Minibinder mutations against a Mucilaginibacter MarR-family regulator

The site on this target, a MarR-family DNA-binding transcriptional regulator from Mucilaginibacter, posed a mixed chemical problem. Its helices presented aromatic and aliphatic side chains among lysines, arginines and glutamates, so a binder had to cover nonpolar surface while accommodating both kinds of charge.

Target sequence: MVLEDGNAEKFLSVMFNLNNAIKSESEYCCKICGNLNEKELFIIAFIGEKRSVKMSDIADYIQAPLSTLTTIVDKLVTNKFLLRYNSNDDRRVVKVELDRKGKASYKEFQNRREIVAKKVLGHLTEVEKVTLIANLAQLASSIQL

Starting binder sequence: SKEESFRMALFYYDLAERLNDKMFKKIKENGEDNPESRQMAVLVAALALLQGFRYWDEFKSDN

The predicted pose of the binder on its target:
Amino acid sequence: MVLEDGNAEKFLSVMFNLNNAIKSESEYCCKICGNLNEKELFIIAFIGEKRSVKMSDIADYIQAPLSTLTTIVDKLVTNKFLLRYNSNDDRRVVKVELDRKGKASYKEFQNRREIVAKKVLGHLTEVEKVTLIANLAQLASSIQL
Amino acid sequence: SKEESFRMALFYYDLAERLNDKMFKKIKENGEDNPESRQMAVLVAALALLQGFRYWDEFKSDN
């Protein structure tokens, strides 16, 4: 498509710059949540959603060999993110749940979008907050049927 | 994958916060702290939040 308007070209250029900023920030995600890597955070979130799970359930969910999972879980248990124990129903079954640090990380993640939303709105006056929310609600209503 | 959706949700929540911090720092430095500039900055951050919300829903979905 040929751009016939300077504003259209400028808009596309800004959108490309935003897209490139998003792409270059992808490596930054590896540094969040107390030096946990993305796989470790994912495992913690899965266990948090399920409360207590078998080691085999985690291996199936993340589609990884049990030996690989055992190494990751060993690290997380040692660092107080996970608890590993034998099931009361079957002592041969090893189960995993969140320990002190894992519970804290999971809670922080669950609250993350609210924390960010509060910060984003924090620079607005109360009237500006109400106006913005009303305008967004009207936009959402206009898109629906 | 569910793992990728989880990662992308975290990425966009963090991006929303970083964009907000940078834009408001610039607004104050440039003497442009007015309702229009504040609302534009919030809307940019809100778009990033929306993407994070979409990926979070995918992570939690049963598919």
């Amino acid at each position: 498509m040929v751009l016939e308007d300077g504003n259209a070209e400028k808009f596309l250029s800004v959108m490309f710059n935003l897209n490139n900023a998003i792409k270059s920030e992808s490596e930054y995600c590896c540094k969040i949540c107390g030096n946990l890597n993305e796989k470790e955070l994912f495992i913690i979130a899965f266990i948090g959603e399920k409360r207590s799970v078998k080691m085999s359930d985690i291996a199936d969910y993340i589609q990884a060999p049990l030996s690989t999972l055992t190494t990751i879980v060993d690290k997380l248990v040692t660092n107080k993110f996970l608890l590993r124990y034998n099931s009361n129903d079957d002592r041969r079954v090893v189960k995993v749940e969140l320990d002190r640090k894992g519970k804290a990380s999971y809670k922080e993640f669950q609250n993350r979008r609210e924390i960010v939303a509060k910060k984003v709105l924090g620079h607005l006056t109360e009237v500006e907050k109400v106006t913005l929310i009303a305008n967004l609600a009207q936009l959402a209503s206009s898109i629906q049927l | 994958s569910k793992e990728e959706s989880f990662r992308m949700a975290l990425f966009y929540y963090d991006l929303a916060e970083r964009l907000n911090d940078k834009m408001f720092k610039k607004i104050k430095e440039n003497g442009e702290d007015n309702p229009e500039s504040r609302q534009m900055a919030v809307l940019v951050a809100a778009l990033a939040l929306l993407q994070g919300f979409r990926y979070w829903d995918e992570f939690k979905s049963d598919n």

The 63-residue binder met the site with two helices. All structures and changes in binding were computed, and none was measured experimentally. Each variant was made from and compared with the working design, the best so far, and its mutations were carried forward only where stated. Residues belong to the binder unless marked as the target's.

Variant 1. p.Asp21Glu lengthened a helix 1 acid that formed a salt bridge with target Lys119. Predicted binding was essentially unchanged. Glu21 had no stable target contact, but new interactions, including a hydrogen bond from Asn20 to the backbone of target Lys119, may have compensated.

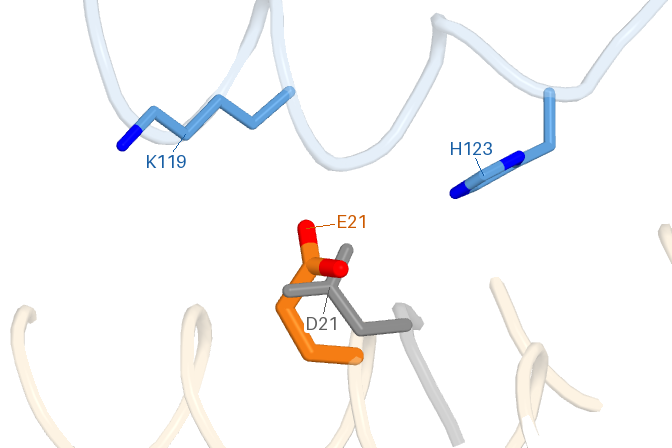
The p.Asp21Glu mutation, with the old side chain gray, the new one orange, and target Lys119 and His123 blue. These views use one predicted model apiece and draw its polar contacts as dashes; the description keeps to bonds found in a majority of the models.

Variant 2. p.Tyr12Leu replaced a helix 1 aromatic that had no lasting contact with the target. The variant was a comparable predicted binder. Leucine also stayed out of the interface, which probably explained the tolerance.

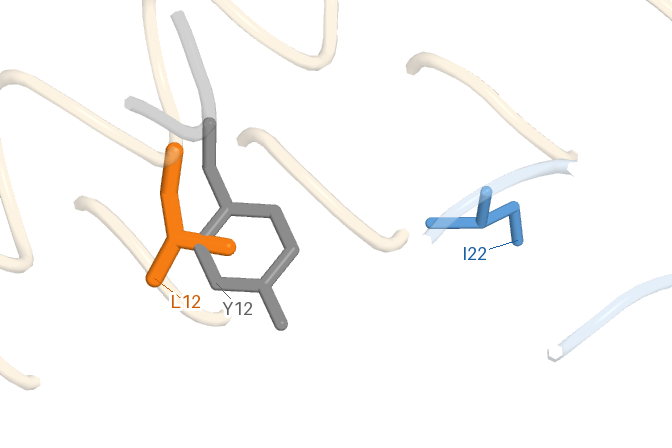
The p.Tyr12Leu mutation with target Ile22.

Variant 3. p.Leu10Met put a longer, unbranched side chain where helix 1 rested against target Phe109. It was predicted to strengthen binding and joined the working design. Met10 only grazed target Cys30 and Phe109, while Trp56 gained contact with target Gln110. Flexible methionine may have let the helices settle better, though its own light contacts did not explain the gain.

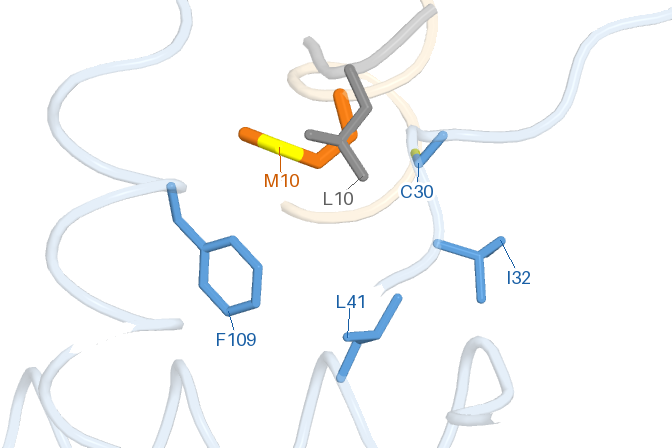
The p.Leu10Met mutation with target Cys30, Ile32, Leu41 and Phe109.

Variant 4. p.Asn20Thr + p.Phe53Ile changed a helix 1 amide touching target Val120 and a helix 2 ring lying against target Arg113. This was a better predicted binder, and both mutations were kept. Thr20 now met target Lys119, Ile53 stayed against target Arg113, and Asp57 gained a salt bridge to that arginine. The smaller isoleucine may have made room for the ion pair, but neither mutation was tested alone.

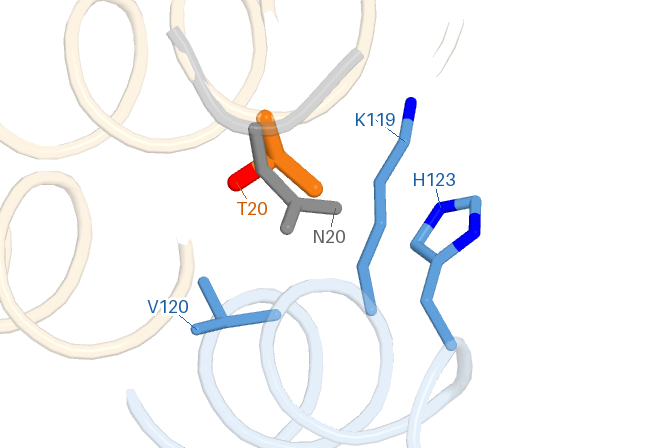
The p.Asn20Thr mutation with target Lys119, Val120 and His123.

Variant 5. p.Arg18His + p.Ile53Leu altered both helices. Arg18 had held target Glu25 through a salt bridge and a backbone hydrogen bond and touched target Tyr28 and Cys29, while Ile53 met target Arg113. Predicted binding stayed about level. His18 hydrogen-bonded to target Glu25, and Leu53 kept the arginine contact. The Asp57 salt bridge and a backbone hydrogen bond from Lys2 to target Tyr61 disappeared, perhaps offset by a new bridge from Lys60 to target Glu49.

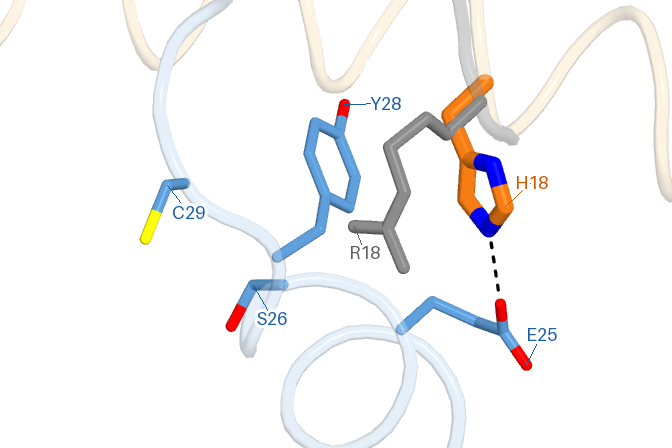
The p.Arg18His mutation with target Glu25, Tyr28 and Cys29.

Variant 6. p.Asp57Glu extended the helix 2 acid paired with target Arg113. It made little difference to predicted binding. Glu57 preserved the salt bridge, suggesting that the flexible arginine could accept either length.

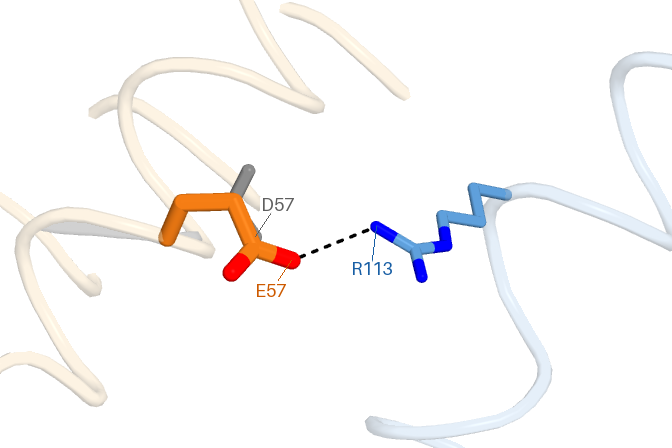
The p.Asp57Glu mutation with target Arg113.

Variant 7. p.Gln39Met + p.Ala46Ser changed helix 2, where Gln39 brushed target Leu124 and Glu128 and Ala46 had no consistent target partner. The pair was predicted to be neutral. Met39 lay against target Leu132 and Ser46 just reached target Val120, apparently adding too little buried surface to matter.

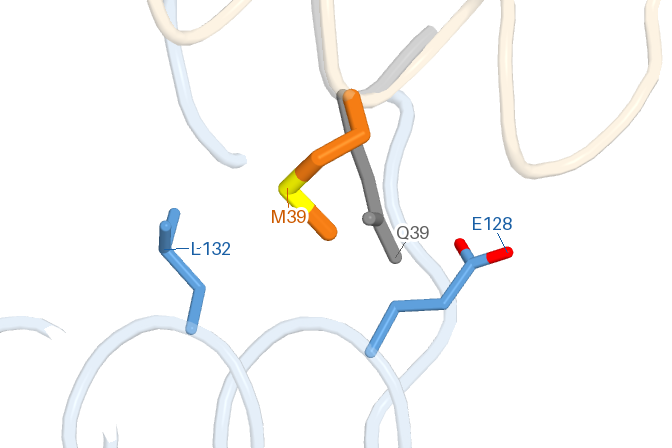
The p.Gln39Met mutation with target Glu128 and Leu132.

Variant 8. p.Glu17Ile removed a helix 1 acid that formed salt bridges with target Arg112 and Lys119 and touched target Val116. Binding was predicted to hold steady. Ile17 lost both bridges but still contacted target Val116 and Lys119, and Tyr13 also reached that valine. Nonpolar packing, with a new bridge from Lys60 to target Glu49, may have balanced the loss.

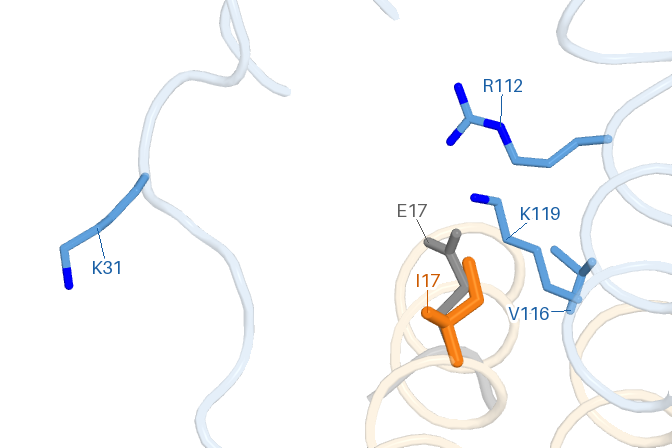
The p.Glu17Ile mutation with target Arg112, Val116 and Lys119.

Variant 9. p.Arg7Tyr + p.Lys22Met removed two positive charges from helix 1, where Arg7 touched target Glu38 and Lys22 formed a salt bridge with target Glu25. The result was a similar predicted binder. Tyr7 spanned target Glu38 and Phe42, whereas Met22 had no stable partner and Leu19 lost contact with target Glu25. The effects may have been small or may have cancelled.

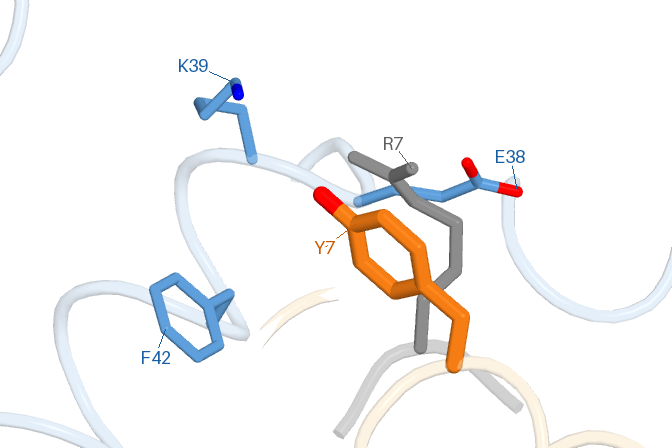
The p.Arg7Tyr mutation with target Glu38, Lys39 and Phe42.

Variant 10. p.Lys22Arg kept the positive charge that had paired with target Glu25. Predicted binding hardly moved. Arg22 made no persistent target contact, suggesting that this salt bridge was dispensable.

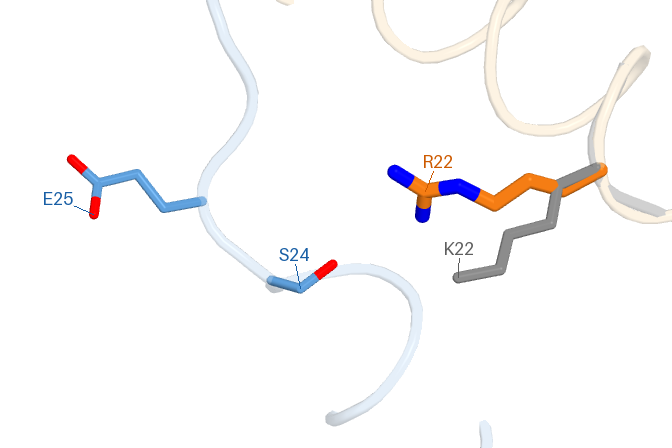
The p.Lys22Arg mutation with target Ser24 and Glu25.

Variant 11. p.Arg38His shortened a helix 2 residue that lay along target Leu124 and formed a salt bridge with target Glu128. The variant roughly matched the working design in predicted binding. His38 touched both partners and hydrogen-bonded to the glutamate, plausibly standing in for the ion pair.

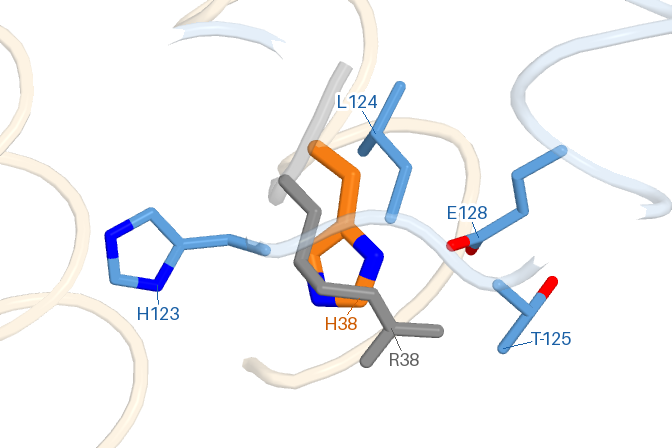
The p.Arg38His mutation with target Leu124 and Glu128.

Variant 12. p.Leu49Gln placed an amide where helix 2 sat against target Val116 and Ala117. It was predicted to weaken binding greatly. The binder could no longer be placed reliably, so its new contacts were unknown. The likely cost was burying a polar group against side chains that could not hydrogen-bond to it.

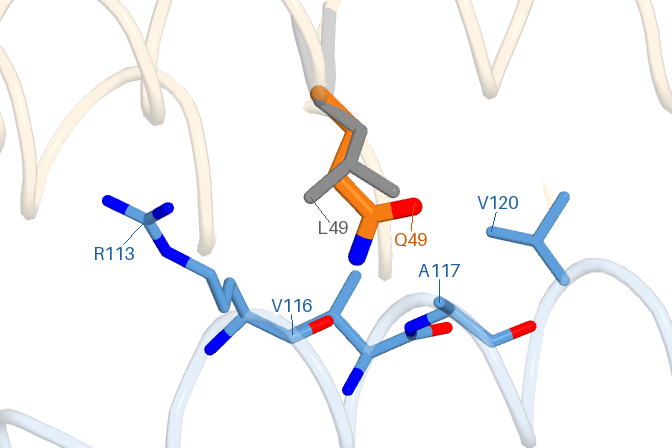
The p.Leu49Gln variant laid onto the working design's pose, with target Arg113, Val116, Ala117 and Val120.

Variant 13. p.Arg54Ala trimmed a helix 2 arginine with no regular target contact. No appreciable change in binding was predicted. Ala54 likewise made none, consistent with a position outside the interface.

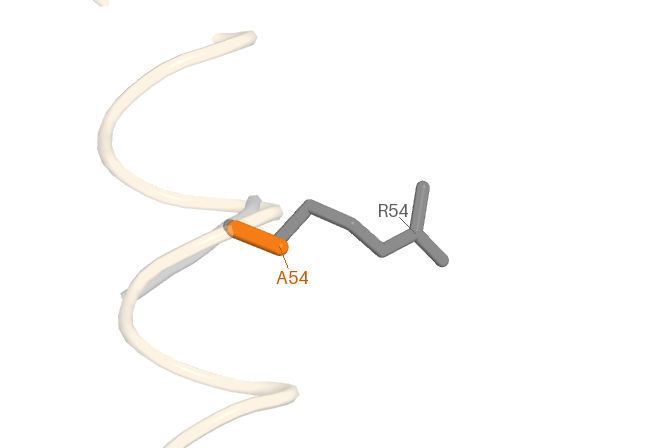
The p.Arg54Ala mutation, with no target residue near enough to draw.

Variant 14. p.Glu3Lys + p.Ile53Phe reversed a helix 1 charge and restored the original helix 2 ring. Glu3 had paired with target Lys39 and touched target Phe42, while Ile53 met target Arg113. This was a far poorer predicted binder. Both positions kept their packing, but Lys3 sat close to the like charge of target Lys39. The Lys2 hydrogen bond, the Asp57 salt bridge and the contact of Trp56 with target Gln110 were lost. Repulsion probably contributed, since earlier designs had accommodated Phe53, but the two effects were not separated.

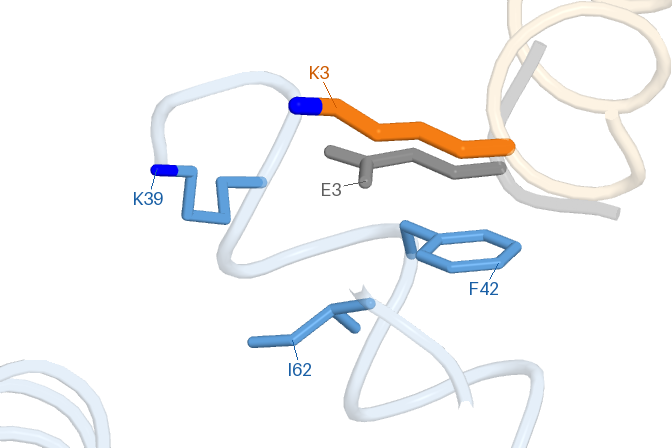
The p.Glu3Lys mutation with target Lys39, Phe42 and Ile62.

Variant 15. p.Lys22Asn exchanged the lysine paired with target Glu25 for a short, neutral amide. Predicted binding remained much the same. Asn22 hydrogen-bonded to that glutamate, again suggesting that this position needed no charge.

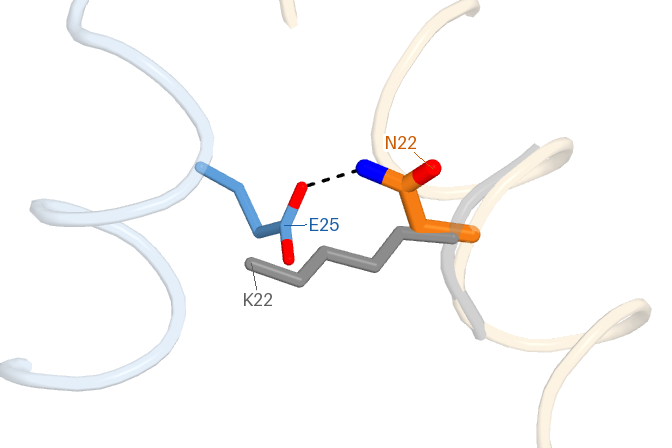
The p.Lys22Asn mutation with target Glu25.

Variant 16. p.Gln39Asn shortened the helix 2 amide that skimmed target Leu124 and Glu128. It was neither a better nor a poorer predicted binder. Asn39 made only glancing contact with target Leu124 and Leu132, so the position appeared peripheral.

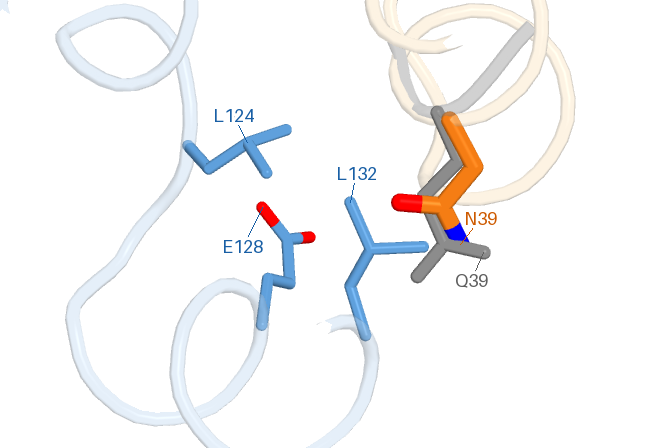
The p.Gln39Asn mutation with target Leu124, Glu128 and Leu132.

Variant 17. p.Tyr13Phe + p.Arg38Gln removed the hydroxyl from a helix 1 ring lying against target Arg112 and Arg113, and the charge from the residue engaging target Leu124 and Glu128. Together they were predicted to weaken binding. Phe13 kept both arginine contacts, while Gln38 retained only the leucine. Losing the link to target Glu128, which histidine had preserved, was a plausible cause, although the missing hydroxyl could also have mattered.

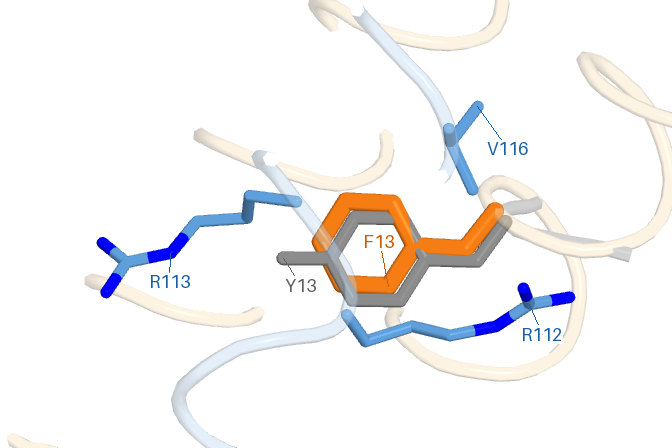
The p.Tyr13Phe mutation with target Arg112, Arg113 and Val116.

The best design overall was variant 4, carrying p.Leu10Met + p.Asn20Thr + p.Phe53Ile. It was a far better predicted binder than the starting design, and its interface was modelled with confidence.

Final binder sequence: SKEESFRMAMFYYDLAERLTDKMFKKIKENGEDNPESRQMAVLVAALALLQGIRYWDEFKSDN

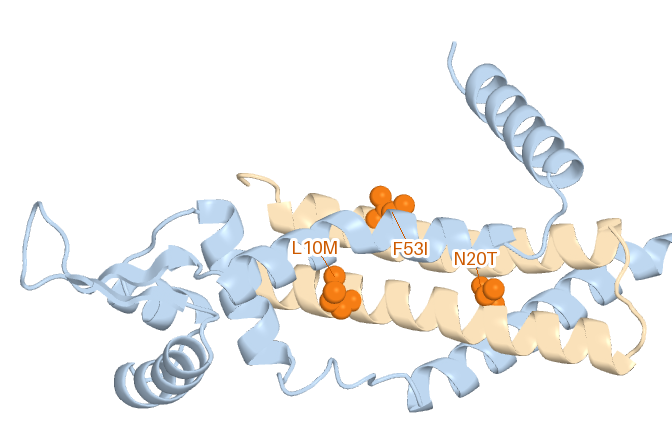
The final complex, with the target pale blue, the binder pale orange and the side chains that differ from the start as orange spheres.

The predictions favored a nonpolar core flanked by compatible charges. This meant leucine at position 49 against target Val116 and Ala117, methionine at 10 near target Phe109, and threonine at 20 together with isoleucine at 53. Phe6, Trp56 and Phe59 covered the target's aromatic patch, and Val42 and Leu43 met its leucines, though none of these was varied.

Around that core, the favored design had an acid at 3 facing target Lys39, an acid at 57 facing target Arg113 (either length served), tyrosine at 13, and a residue at 38 able to bond to target Glu128. Positions 12, 17, 21, 22, 39 and 54 tolerated the mutations tried. The predictions argued against a polar amide at 49, lysine at 3 combined with phenylalanine at 53, and phenylalanine at 13 combined with glutamine at 38.